A binder for this site on a bacterial M24 family metallopeptidase had to meet two chemistries at once: nonpolar side chains that offered a surface for packing, and a strand whose polar backbone needed hydrogen-bond partners.

The target sequence was: MSITTQDELAGMQRAGRVVADALAAMREAVVPGATPADIEAVGADILRRHGARAAPVVVYDAPCAAFISVNDAVVHGLPTRTRLRAGDLVKIDVTPQLDGFIADGAITVPVEPSTSRGRRLAQSAERALAS

The starting binder, a nanobody, was: QVQLQESGGGLVQPGGSLRLSCAASGDISSLKFQGWYRQSPGKQRELVATIVDPDVRIHVYSVKGRFTISRENAKNAWYLQMNSLKPEDTGVYYCHAEYKGGIDSWGQGTQVTVSS

Residues are numbered sequentially along each chain, not by an antibody scheme. All structures and binding outcomes here were predicted by computer, not measured.

At the start, the binder's CDR2 and adjoining framework lay along the target strand, with R57, H59 and Y61 making backbone hydrogen bonds to target D104, I102 and G100. Each variant was built from, and compared with, the best design so far, called the template.

The mutation I58V shortened a CDR2 side chain that packed against target M12, F101 and A103. It was predicted to make a far looser binder than the template. No reliable bound structure emerged. Losing a methyl group may have left this nonpolar patch underfilled, at least in the starting design.

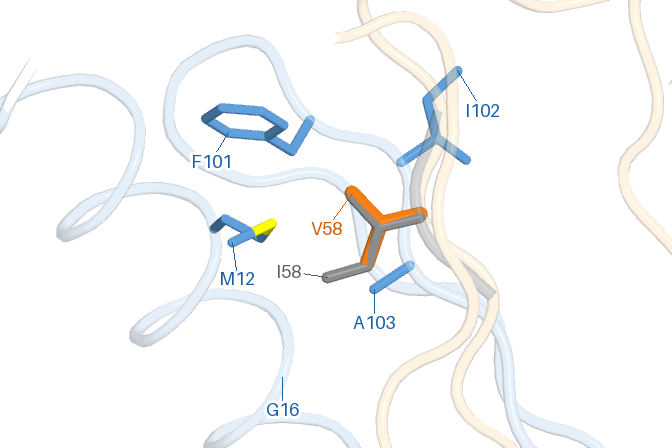
I58V is shown near target M12, F101 and A103, with the old side chain gray, the new one orange and target residues blue. Dashes in these pictures mark polar contacts in a single prediction; the text follows the consensus of the predictions, so the two can differ.

D53T replaced a CDR2 aspartate that had no steady contact with the target. The model indicated a loss in affinity and could not place the variant with confidence. Contacts did not explain this, although the aspartate may have helped shape the loop.

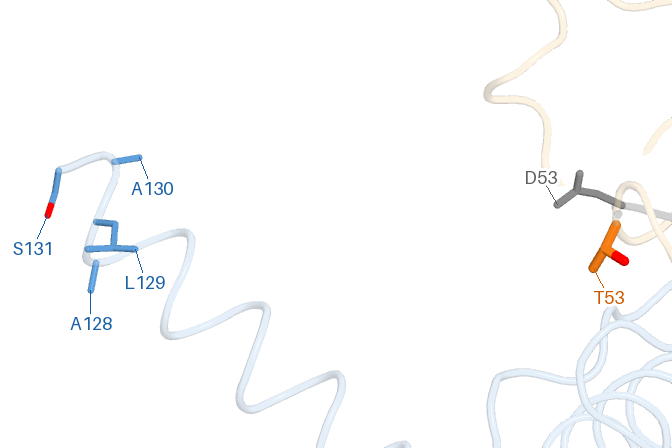
D53T is shown with target residues A128 to S131.

K100S removed a positive charge from a CDR3 position with no lasting target contact. Neither variant nor template was predicted to be the better binder. Serine also stayed clear of the target, which probably explained the indifference. The template was retained.

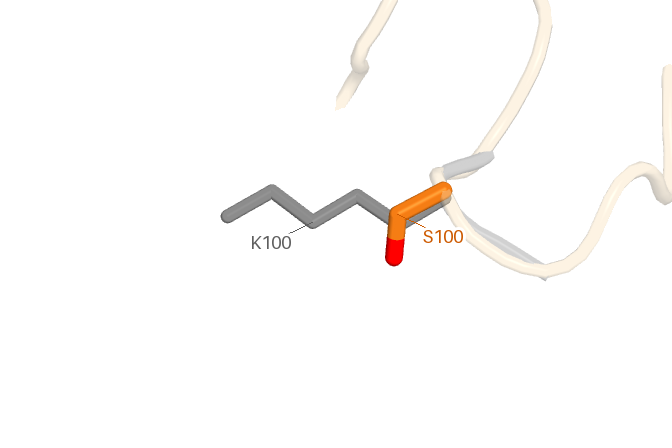
K100S is shown, with no target residue close enough to draw.

V56I added a methyl group to a CDR2 residue resting on target V19. The predicted result was an improvement, and the variant became the template. Isoleucine kept the V19 contact and also reached target G16. Glycine has no side chain, so it plausibly left room on the helix for a longer nonpolar group.

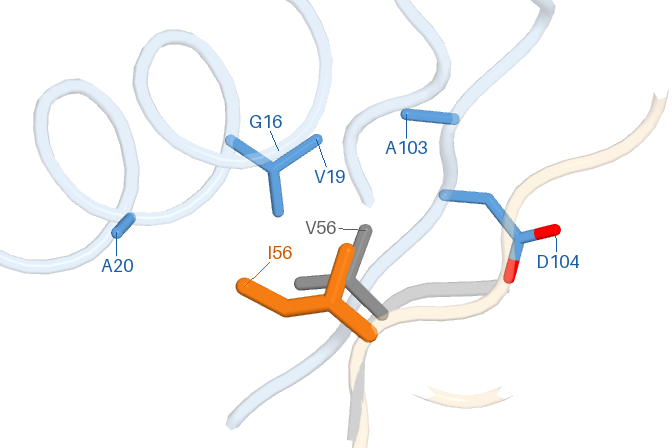
V56I is shown with target G16, V19 and A20.

D104E lengthened an acidic side chain in the binder's CDR3. This aspartate had touched target M1 at the start but had no steady contact in the current template. The variant was predicted to bind more tightly and was carried forward. Glutamate packed on target M1 and S2 and hydrogen-bonded to S2, including its backbone. The extra methylene probably brought the carboxylate within reach.

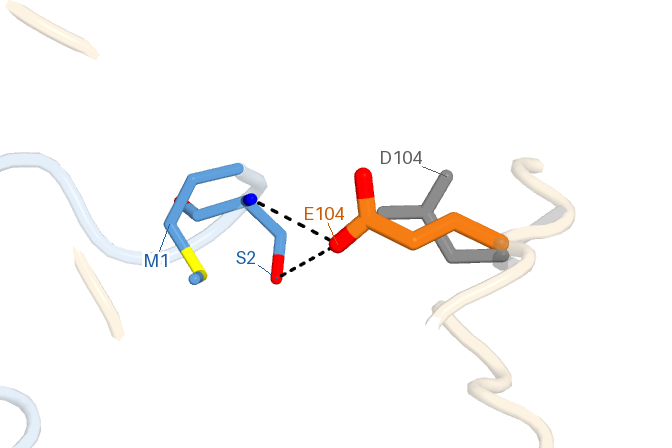
Binder mutation D104E is shown with target M1 and S2.

P54L+I56F+H96L+E104I changed both CDR2 and CDR3. In the template, P54 grazed target A130, I56 packed on G16 and V19, H96 had no steady contact, and E104 engaged M1 and S2. A large loss in affinity was predicted, and no dependable complex was found. Phenylalanine may have crowded the helix, and isoleucine could not supply glutamate's side-chain hydrogen bonds, but no single mutation could be blamed.

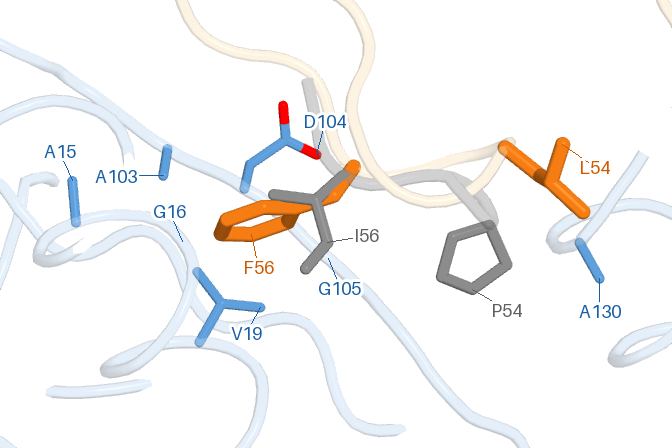
I56F and P54L are shown with target G16, V19 and A130.

I58V was tried again, now alongside I56 and E104, at the position contacting target M12, F101 and A103. Neither design emerged as the better predicted binder, so the template stood. Valine kept those partners. Elsewhere, binder F33, Y37 and L47 gained contacts with target Q13, T5 and E8, respectively, while Y61 lost its packing on I102 and E104 lost part of its hold on S2. The cost of valine evidently depended on the surrounding sequence.

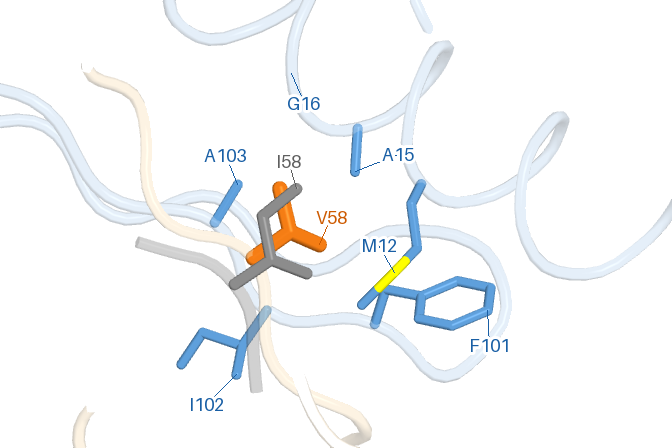
I58V is shown with target M12, A15, F101 and A103.

P54A replaced the CDR2 proline that only brushed target A130. The computed outcome was a large setback. Alanine made no steady contact, and the binder sat differently on the target. So light a contact hardly explained the loss; proline's restricted backbone may have helped hold this version of the loop in shape.

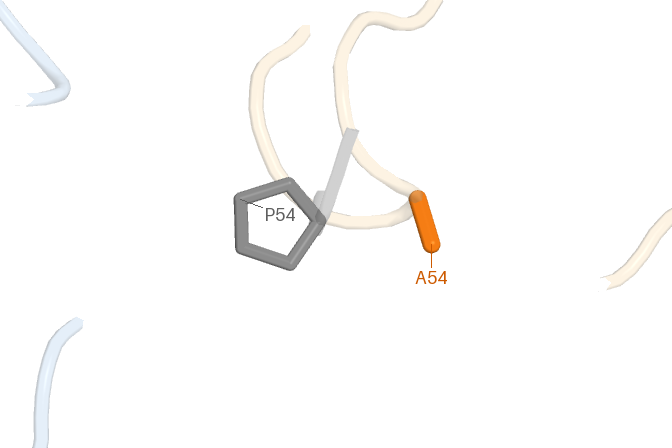
P54A is shown, with no target residue near enough to appear.

I58T put a hydroxyl group where isoleucine had met target M12, F101 and A103. It was expected to make a much looser binder, and the model settled on no convincing arrangement. Threonine is close in shape to valine, which this template had tolerated, so burying a polar group among nonpolar ones was the likely penalty.

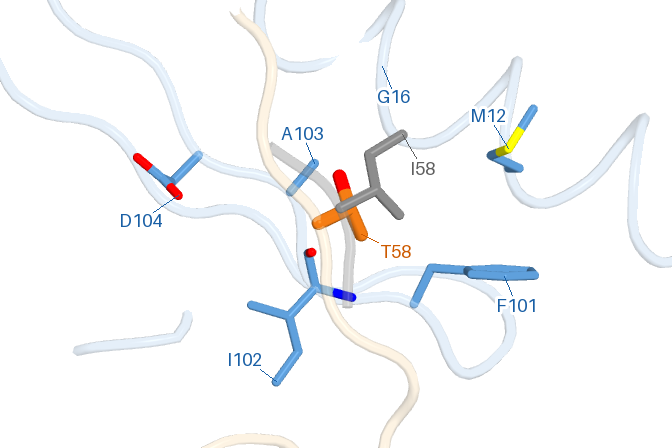
I58T is shown with target M12, F101 and A103.

R57T altered the CDR2 residue whose backbone paired with target D104. Predicted affinity fell steeply, and the bound position became uncertain. Threonine could in principle make the same backbone bond, which suggested that the arginine side chain mattered, perhaps through attraction to the target's aspartate.

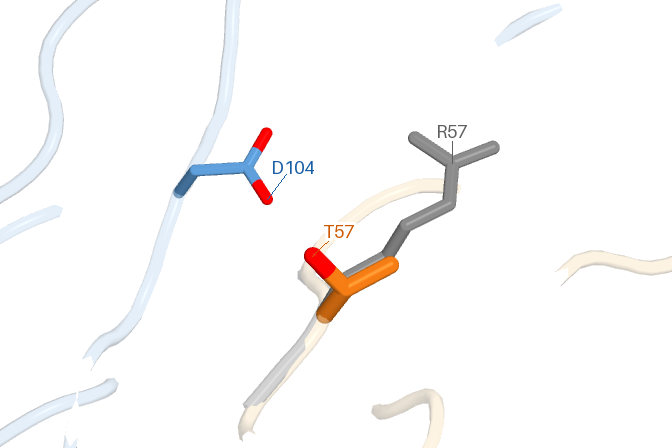
R57T is shown with target D104.

P54G+R57Y+I58Y+E104L replaced the proline near target A130, the arginine paired with target D104, the isoleucine on M12, F101 and A103, and the glutamate bonded to S2. The template was by far the better predicted binder, and the variant had no trustworthy placement. Added loop flexibility, lost charges and a bulky ring at position 58 were all plausible causes that could not be separated.

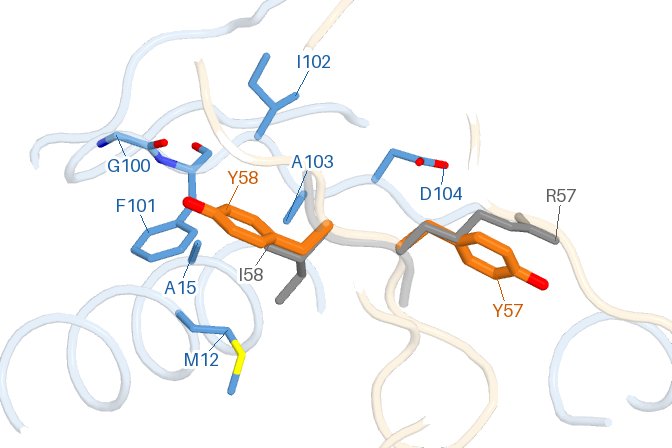
I58Y and R57Y are shown with target M12, F101, A103 and D104.

H96T changed a CDR3 histidine with no steady hold on the target. The prediction was a setback. Threonine made no steady contact either, but the binder shifted: L47 gained packing on target M12, while E104 lost its packing and backbone bond to S2. Histidine may have acted indirectly by supporting CDR3.

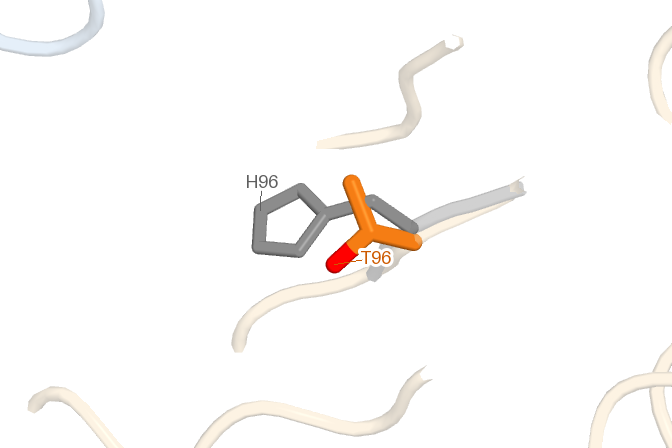
H96T is shown without target residues, as none lies close enough.

I58K introduced a positive charge at the position packed against target M12, F101 and A103. The variant was predicted to bind far more loosely and could not be placed reliably. As with threonine, the likely cost was stripping water from a polar group without offering it a partner.

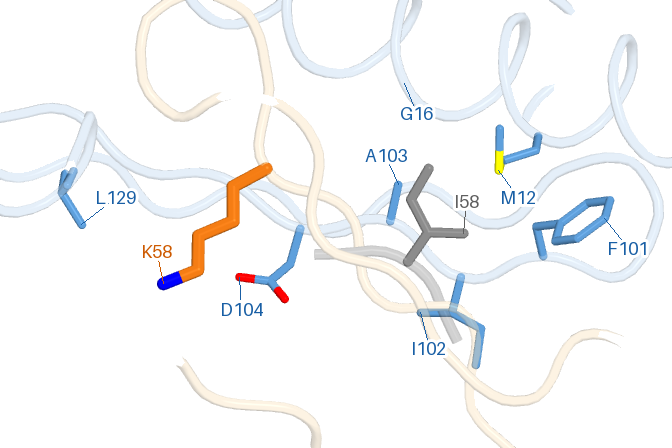
I58K is shown with target M12, F101 and A103.

D55A removed a CDR2 carboxylate that lay against target L129 and A130. The model predicted a gain in affinity, and the variant became the template. Alanine only grazed target D104. Binder L47 gained packing on M12, and E104 lost its bond to the S2 backbone. The benefit may have come from removing a charge that sat beside nonpolar residues and not far from the target's acidic D104.

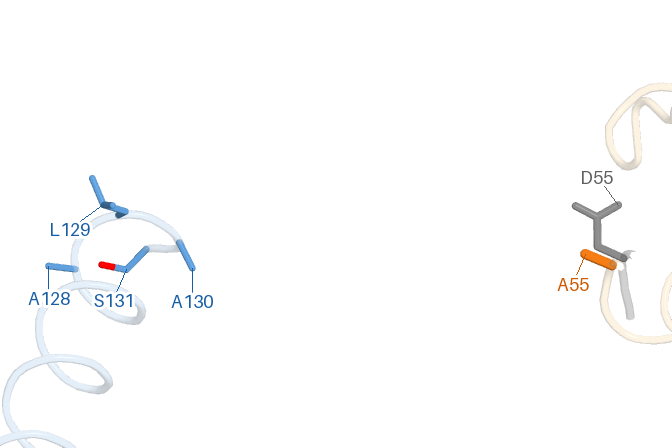
D55A is shown with target L129 and A130.

F33W enlarged a CDR1 ring that packed on target M12. The template was the better predicted binder and was kept. Tryptophan touched target L9 and Q13 as well as M12, so lost contact was not the explanation. The larger ring may have fitted awkwardly against the helix.

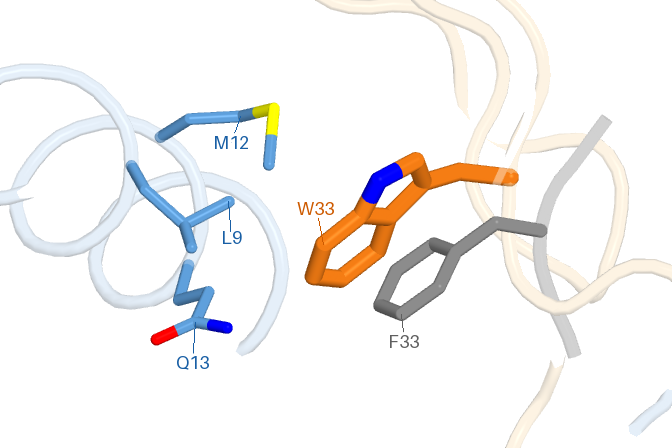
F33W is shown with target L9, M12 and Q13.

F33L+V52N+P54A+I58V combined changes in CDR1 and CDR2. Binder F33 had packed on target M12, and I58 on M12, F101 and A103, while V52 and P54 had no steady contacts. The predicted result was an improvement, and all four mutations were adopted. The binder shifted, and its L47 lost contact with target F101. L33 merely brushed L9, V58 kept isoleucine's partners, and N52 and A54 made no steady contact. Alone, in earlier templates, P54A had been harmful and I58V harmful or neutral, so their effects apparently depended on context. The contacts did not explain the gain, and no one mutation could be credited.

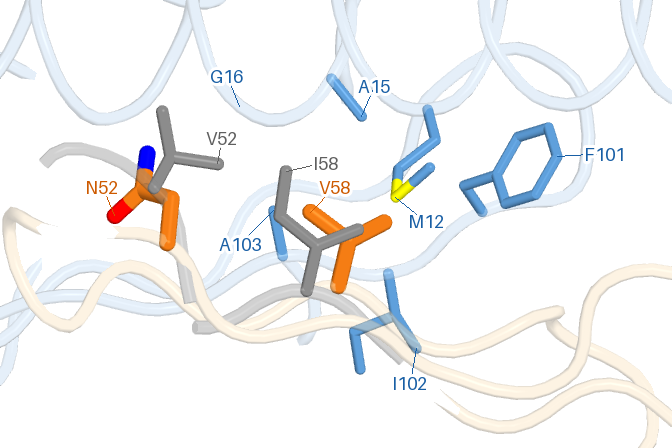
I58V and V52N are shown with target M12, F101 and A103.

This variant was the best overall, carrying F33L+V52N+P54A+D55A+V56I+I58V+D104E. It was predicted to bind far better than the starting design, with moderate confidence in the modelled interface.

Its sequence was: QVQLQESGGGLVQPGGSLRLSCAASGDISSLKLQGWYRQSPGKQRELVATINDAAIRVHVYSVKGRFTISRENAKNAWYLQMNSLKPEDTGVYYCHAEYKGGIESWGQGTQVTVSS

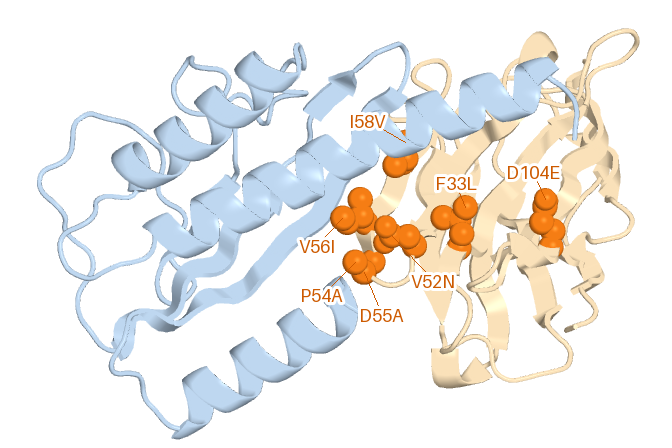
The final complex is shown with the target pale blue, the binder pale orange and the mutated side chains as orange spheres.

Taken together, the predictions favored a binder that paired its backbone with the target strand through residues 57, 59 and 61 and placed aliphatic side chains alongside. Position 58 needed isoleucine or, in a suitable background, valine against target M12, F101 and A103. Isoleucine suited position 56, against target V19 and A20, and alanine was preferred to aspartate at 55, beside L129. Arginine was favored at 57, where it finally formed a salt bridge with target D104. Framework residues completed the interface, with binder L47 on target E8 and M12, and V60 on F101, although binder E46 remained close to the like charge of E8. Glutamate at binder position 104 helped when introduced, but its contacts did not persist in the final model.

The predictions disfavored polar or charged side chains at 58, threonine at 57 and tryptophan at 33. They also argued for caution at binder positions 53, 54 and 96, where residues that scarcely met the target still appeared to influence how the nanobody sat on it.